# Shaping a minibinder for a histidine phosphatase family protein

Let's begin with a glutamate. It sits on a helix of our target, a histidine phosphatase family protein from a Saprospiraceae bacterium, and places a negative charge right beside a patch of nonpolar side chains. Our 64-residue minibinder faces this surface with its first and third helices. Every structure and binding outcome here is computed by a predictive model, and none is measured in an experiment.

Here is the target: MIRLIVLSMLILAGMGCQPVQTETKDQGTQYFLVRHAEKGQDDPKDPSLTETGQARARLLADELSQAGIRAIYSTDYKRTRQTAQPLADRLGLTVQTYDAKRDLADFLKEVESNHSGEKVLIVGHSNTVPNMANILSGTESYQQFDDADYNHLIIVTGPQGKGIVTDLSIAPCPVDTMQ

And here is the starting binder: QRRNYSGTKEDALYLIADVRKEGRREGKTKEEVMELFLERAKGIFSEEDIENALRYIRIVWQEQ

We compare each mutant with the best design so far, which we call the working design. Try to guess each result as we go.

## 1. V60E

Val60, on the binder's third helix, rests against target Phe32 and Ala67. V60E is predicted to render the binder far less potent at binding the target. The model finds no reliable way to place it, probably because a charge is costly to bury against these nonpolar neighbours. We keep the valine.

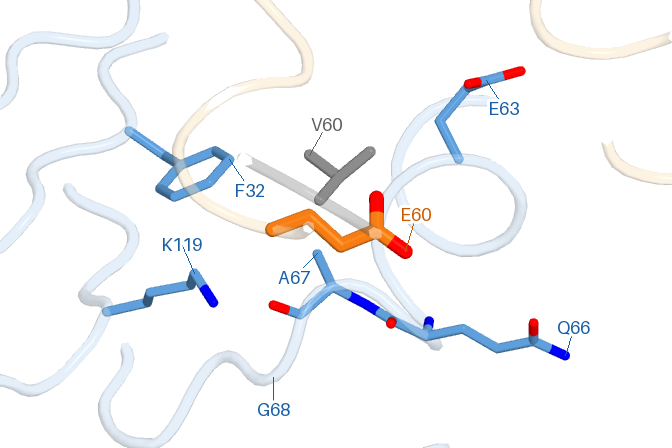
V60E overlaid on the working design's pose near target Phe32 and Ala67, with the old side chain gray, the new one orange and target residues blue. Each close-up shows one of several predicted models, with close polar atoms joined by dashes; a bond that most other predictions lack is treated as absent in the text.

## 2. E10L

On the binder's first helix, Glu10 lies against target Ser169 and Ala171. Per the model, E10L probably lowers affinity a great deal. No dependable arrangement emerges. This stretch of the target may prefer a polar partner, and leucine's side chain cannot form hydrogen bonds. Glu10 stays.

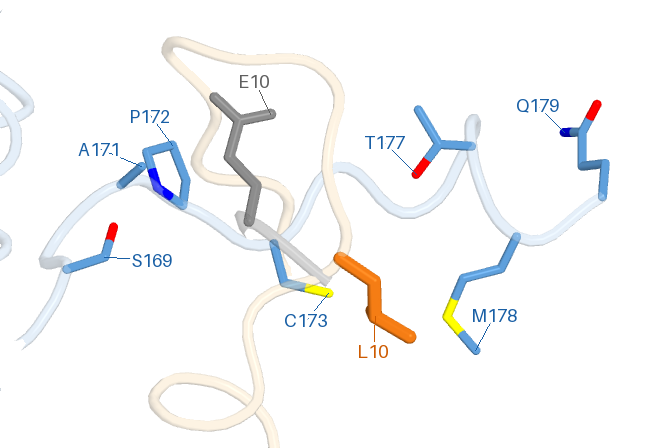
E10L beside target Ser169, Ala171 and Pro172.

## 3. K9L/N52Y

Binder Lys9 grazes target Ser169, while binder Asn52 meets target Thr166 and hydrogen-bonds to the backbone of Asp167. For the K9L/N52Y mutant, the interface is predicted to bind far worse. Its geometry becomes uncertain. Tyrosine may be too bulky to sit so close to the target's strand, though we cannot separate the two changes. We keep neither.

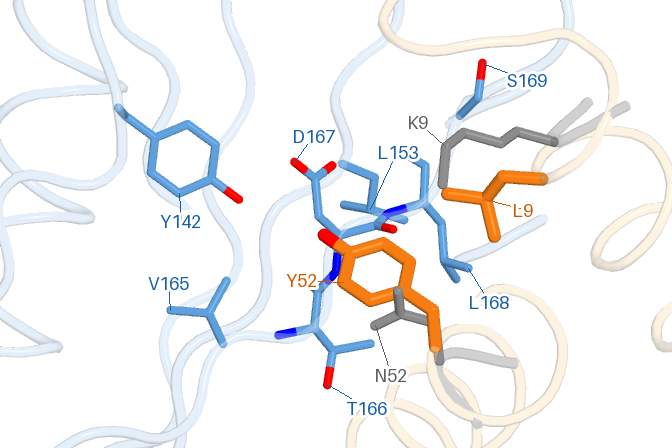
K9L/N52Y overlaid on the working design's pose, with target Thr166, Asp167 and Ser169.

## 4. I16V/Y56H

Binder Ile16 only brushes target Leu168. Binder Tyr56 presses against target Ile155 and Leu168 and hydrogen-bonds to Glu63. I16V/Y56H is expected to leave the binder far less potent. With no trustworthy structure, we can only infer that the smaller, more polar histidine covers this patch poorly, and the shorter valine may contribute too. Both are dropped.

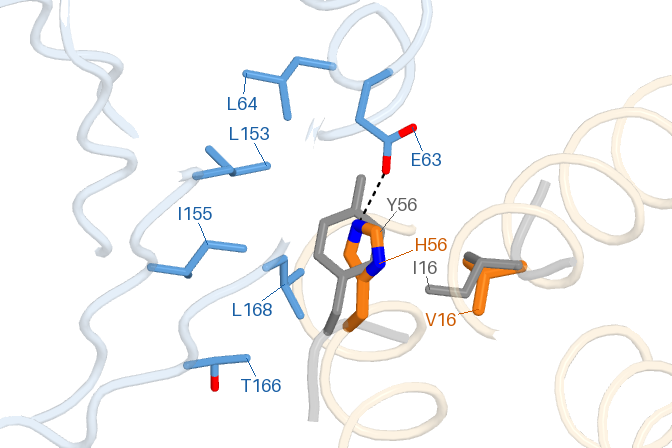
I16V/Y56H among target Glu63, Ile155 and Leu168.

## 5. A53I

Ala53, on the binder's third helix, just reaches target Leu168. According to the model, A53I probably lowers affinity sharply. The isoleucine does pack against target Leu168 and Ile170, but the binder shifts, and its Ile59 loses contact with target Thr157. The added bulk seems to unseat the helix, so we retain alanine.

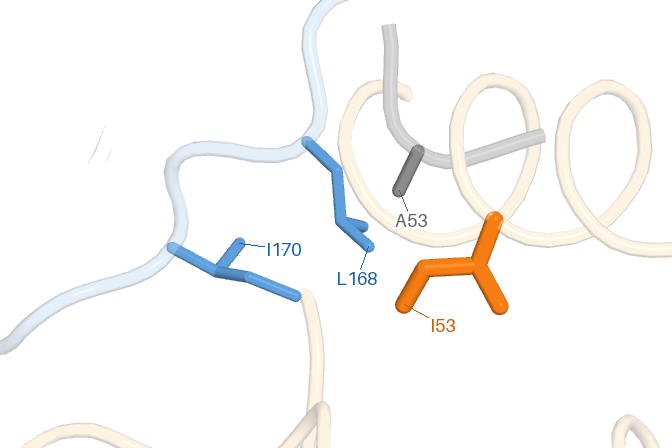
A53I next to target Leu168 and Ile170.

## 6. Q62W/Q64N

In the binder's tail, Gln62 skims target Gln66, Ala67, Gly68 and Lys119, while binder Gln64 has no lasting partner. With Q62W/Q64N, the modelled interface binds far worse. The binder has no settled placement, and such light original contacts don't explain so large a loss. The tail stays as it is.

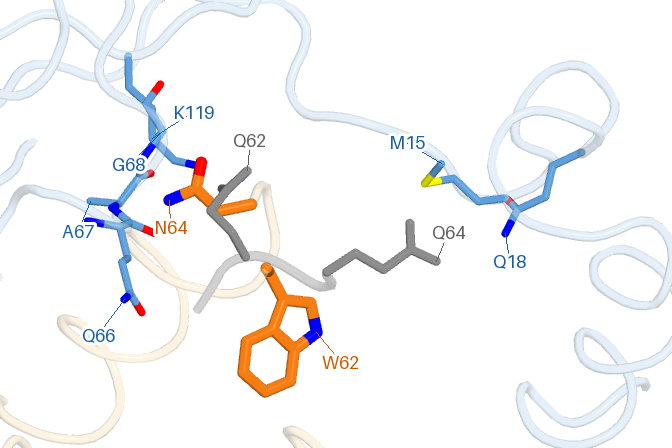
Q62W/Q64N overlaid on the working design's pose, near target Gln66, Ala67, Gly68 and Lys119.

## 7. R55Y

From the third helix, binder Arg55 hydrogen-bonds to target Thr166. R55Y renders the binder far less potent in the prediction. The model cannot position this mutant convincingly. Perhaps a rigid ring cannot reproduce the flexible, polar reach of arginine, which we keep.

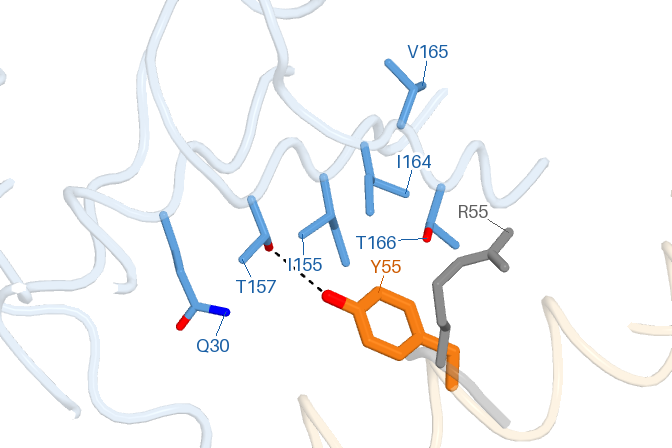
R55Y alongside target Ile164, Val165 and Thr166.

## 8. I59S

Binder Ile59 nestles against target Phe32, Ile155 and Thr157, and its backbone hydrogen-bonds to target Lys119. The model suggests that I59S cuts affinity steeply. It offers no reliable complex, plausibly because a small, polar serine leaves this largely hydrophobic surface uncovered. Ile59 remains.

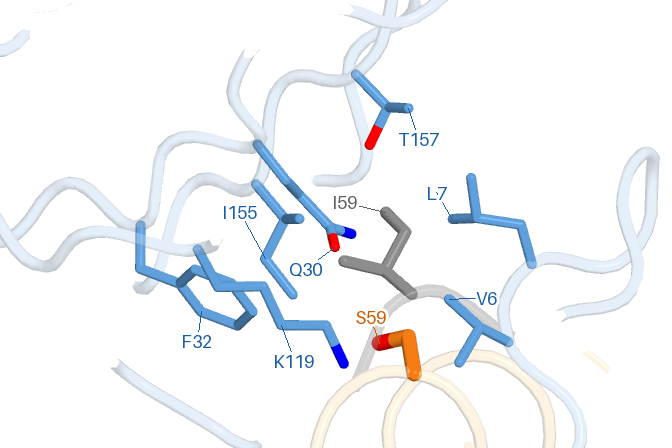
I59S facing target Phe32, Lys119, Ile155 and Thr157.

## 9. A53L

We return to binder Ala53 and its faint contact with target Leu168. For A53L, the interface is computed to bind far worse, and no clear binding mode appears. Leucine suits helices better than isoleucine does, yet both fare badly, which points to a shortage of room. Our working design is still the starting sequence.

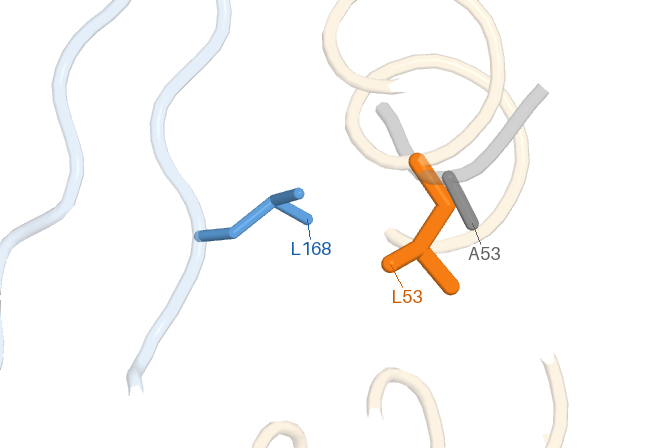
A53L overlaid on the working design's pose beside target Leu168.

## 10. L13F

Leu13, on the binder's first helix, sits against target Glu63 and Ile170. L13F is predicted to make the binder more potent. Phenylalanine keeps both contacts and reaches target Leu59, while binder Ile16 now settles onto target Leu168. The broader ring probably fills spare space between the target's helix and the segment around Ile170. L13F enters the working design.

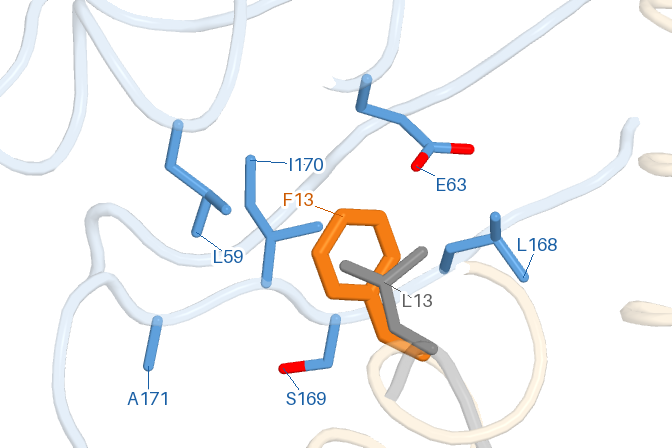
L13F amid target Leu59, Glu63, Leu168 and Ile170.

## 11. N52Q

Recall that binder Asn52 touches target Thr166 and bonds to the backbone of Asp167. Per the model, N52Q probably leaves affinity about the same. Glutamine keeps the hydrogen bond but gives up the Thr166 contact, and binder Phe13 replaces Ile16 against target Leu168. Either amide apparently satisfies the target's backbone. We stay with asparagine.

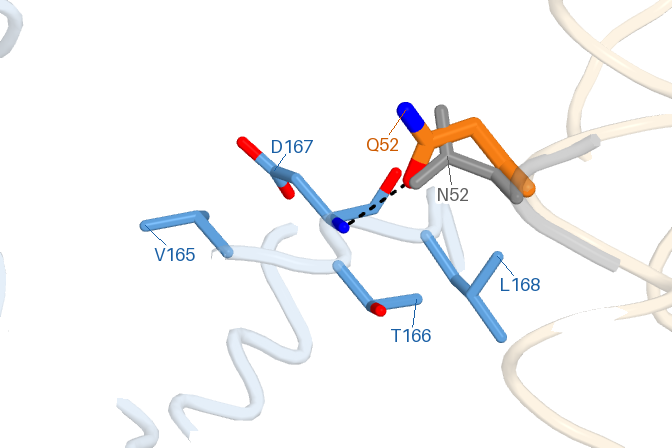
N52Q along target Thr166, Asp167 and Leu168.

## 12. R2E

Arg2, in the binder's opening loop, makes no consistent contact with the target. The R2E interface is expected to bind much as before. The glutamate only grazes target Thr177 and Met178, so this position seems too peripheral for a charge reversal to matter. We don't carry it forward.

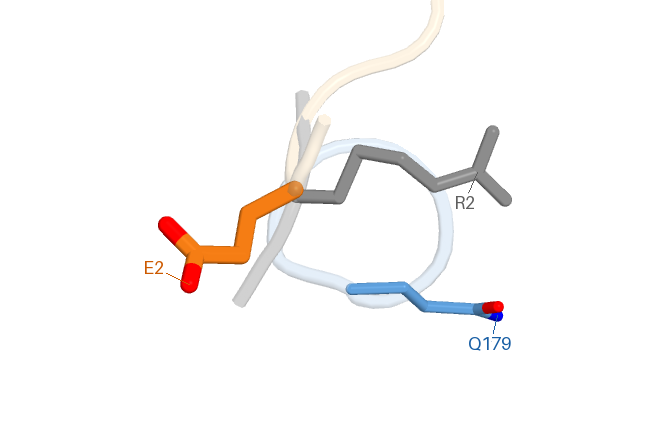
R2E with target Gln179.

## 13. K9L/A53M

Binder Lys9 and Ala53 make glancing contacts with target Ser169 and Leu168, respectively. K9L/A53M renders the modelled binder less potent. The backbone of Leu9 bonds to target Ser169, Met53 leans on target Leu168, and the binder moves. Its Phe13, Tyr14 and Tyr56 gain contacts with target leucines, but its Glu10 loses a hydrogen bond to target Ser169 and its Gln62 leaves target Ala67. Bulk at position 53 may again be responsible, although the pairing prevents certainty. Neither change is kept.

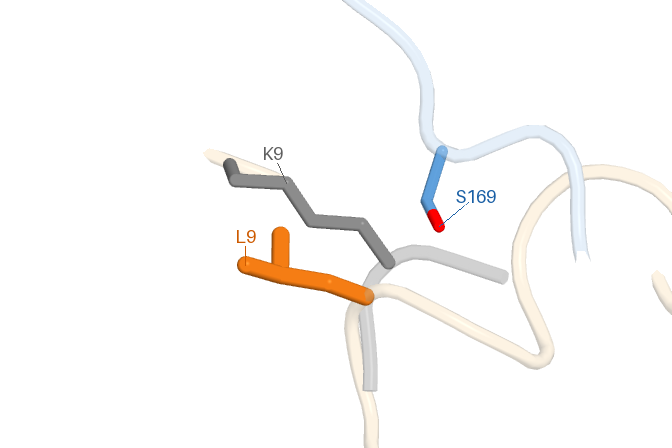
K9L near target Ser169, with the earlier binder overlaid on the new pose.

## 14. Y14F

In the working design, binder Tyr14 hydrogen-bonds to the backbone of target Ala171 and rests on Pro174. The model indicates that Y14F probably does little to affinity. Phenylalanine merely brushes Ala171, and binder Phe13 trades target Leu59 for Leu168. The tyrosine's hydrogen bond therefore looks dispensable, but with nothing gained, Tyr14 stays.

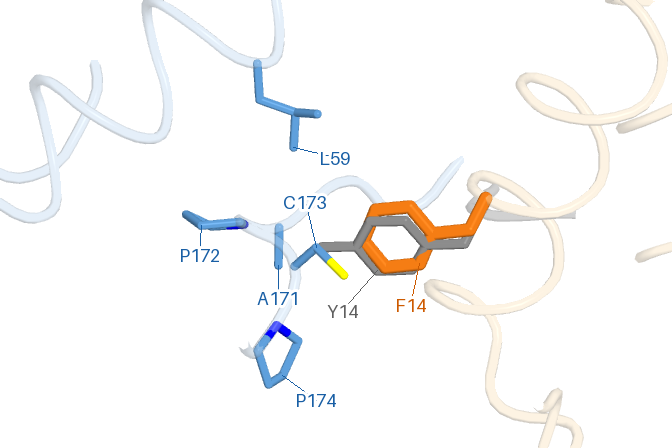
Y14F near target Leu59, Ala171 and Pro174.

## 15. Y14R/Y56F

Binder Tyr14 contacts target Ala171 and Pro174, while binder Tyr56 bonds to target Glu63 and lies against it, Leu153, Ile155 and Leu168. For Y14R/Y56F, the interface is predicted to bind better. Arg14 preserves the bond to the Ala171 backbone. Phe56 gives up the Glu63 bond and sits among target Leu64, Ile155 and Leu168. Binder Phe13 also moves from target Leu59 to Leu168, which binder Ile16 releases.

A wholly nonpolar ring may suit this hydrophobic patch better, but neither change is tested alone, so we cannot assign the credit. Both join L13F in the working design.

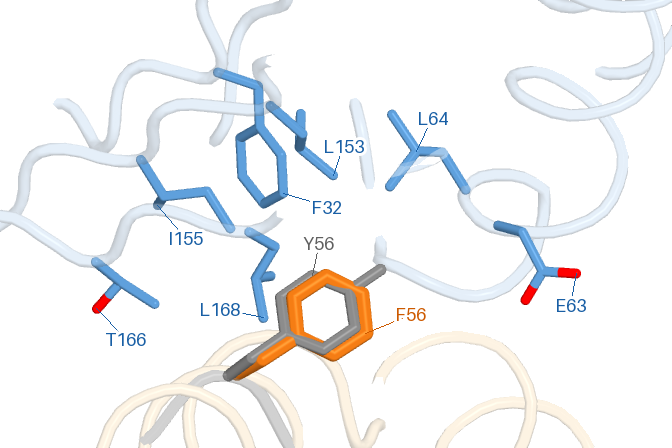
Y56F surrounded by target Glu63, Leu64, Ile155 and Leu168.

## 16. F13W/F56A

Binder Phe13 now contacts target Glu63, Leu153, Leu168 and Ile170, and binder Phe56 covers target Leu64, Ile155 and Leu168. F13W/F56A is computed to make the binder far less potent. No credible complex results. Alanine probably leaves a cavity, and tryptophan may crowd its neighbours. Either could account for the loss, and we keep both phenylalanines.

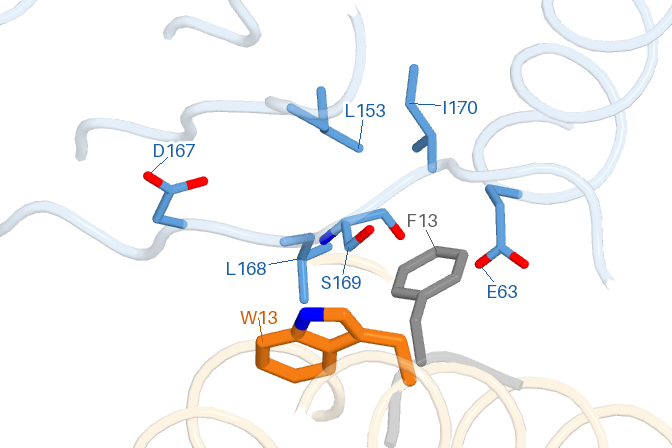
F13W among target Glu63, Leu153, Leu168 and Ile170.

## 17. A17S

Ala17, on the binder's first helix, lies just within reach of target Glu63. Per the model, A17S probably boosts affinity. Serine hydrogen-bonds to that glutamate, and binder Asn52 gains packing against target Asp167. The small hydroxyl plausibly restores a partner that Glu63 gives up with Y56F, while adding little bulk. We adopt the change.

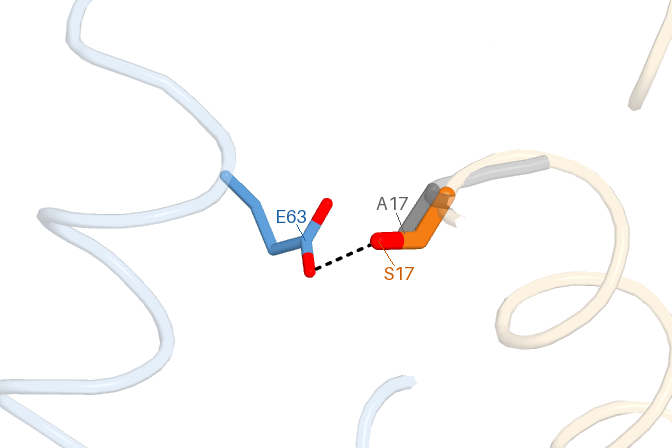
A17S opposite target Glu63.

## What this target wants from a binder

The best design overall is L13F/Y14R/A17S/Y56F. It is predicted to bind far better than the starting binder, and the model is confident about its interface.

Here is its sequence: QRRNYSGTKEDAFRLISDVRKEGRREGKTKEEVMELFLERAKGIFSEEDIENALRFIRIVWQEQ

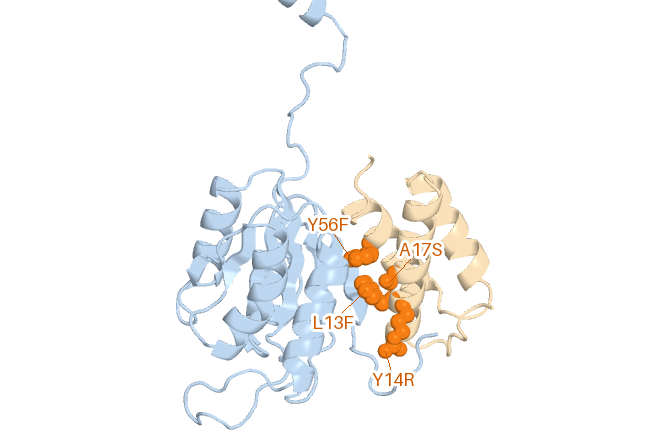
The whole final complex, with the target pale blue, the binder pale orange and the side chains of L13F/Y14R/A17S/Y56F as orange spheres.

The predictions favor a closely fitted hydrophobic centre. Phenylalanines at binder positions 13 and 56 share target Leu168, the first also reaching Ile170 and the second Leu64 and Ile155. Beside them, binder Ile59 and Val60 cover target Phe32 with branched, nonpolar side chains.

Around that centre, they favor polar partners. Binder Ser17 hydrogen-bonds to target Glu63, our opening glutamate. Binder Arg20 forms a salt bridge with it, and binder Arg24 bonds to target Gln66, though no mutant tests either arginine. Along the target's strand, binder Glu10 bonds to Ser169, an amide at binder position 52 to the Asp167 backbone, and binder Arg55 to Thr166. Binder positions 2 and 14 appear more tolerant.

As for what to avoid in the binder, the predictions argue against a negative charge at 60, a small polar residue at 59, leucine at 10, tyrosine at 55 and bulky replacements for Ala53. Paired changes also cast doubt on histidine or alanine at 56, tyrosine at 52 and tryptophan at 13 or 62. On this surface, extra bulk seems to improve predicted binding only where it fits without displacing the binder.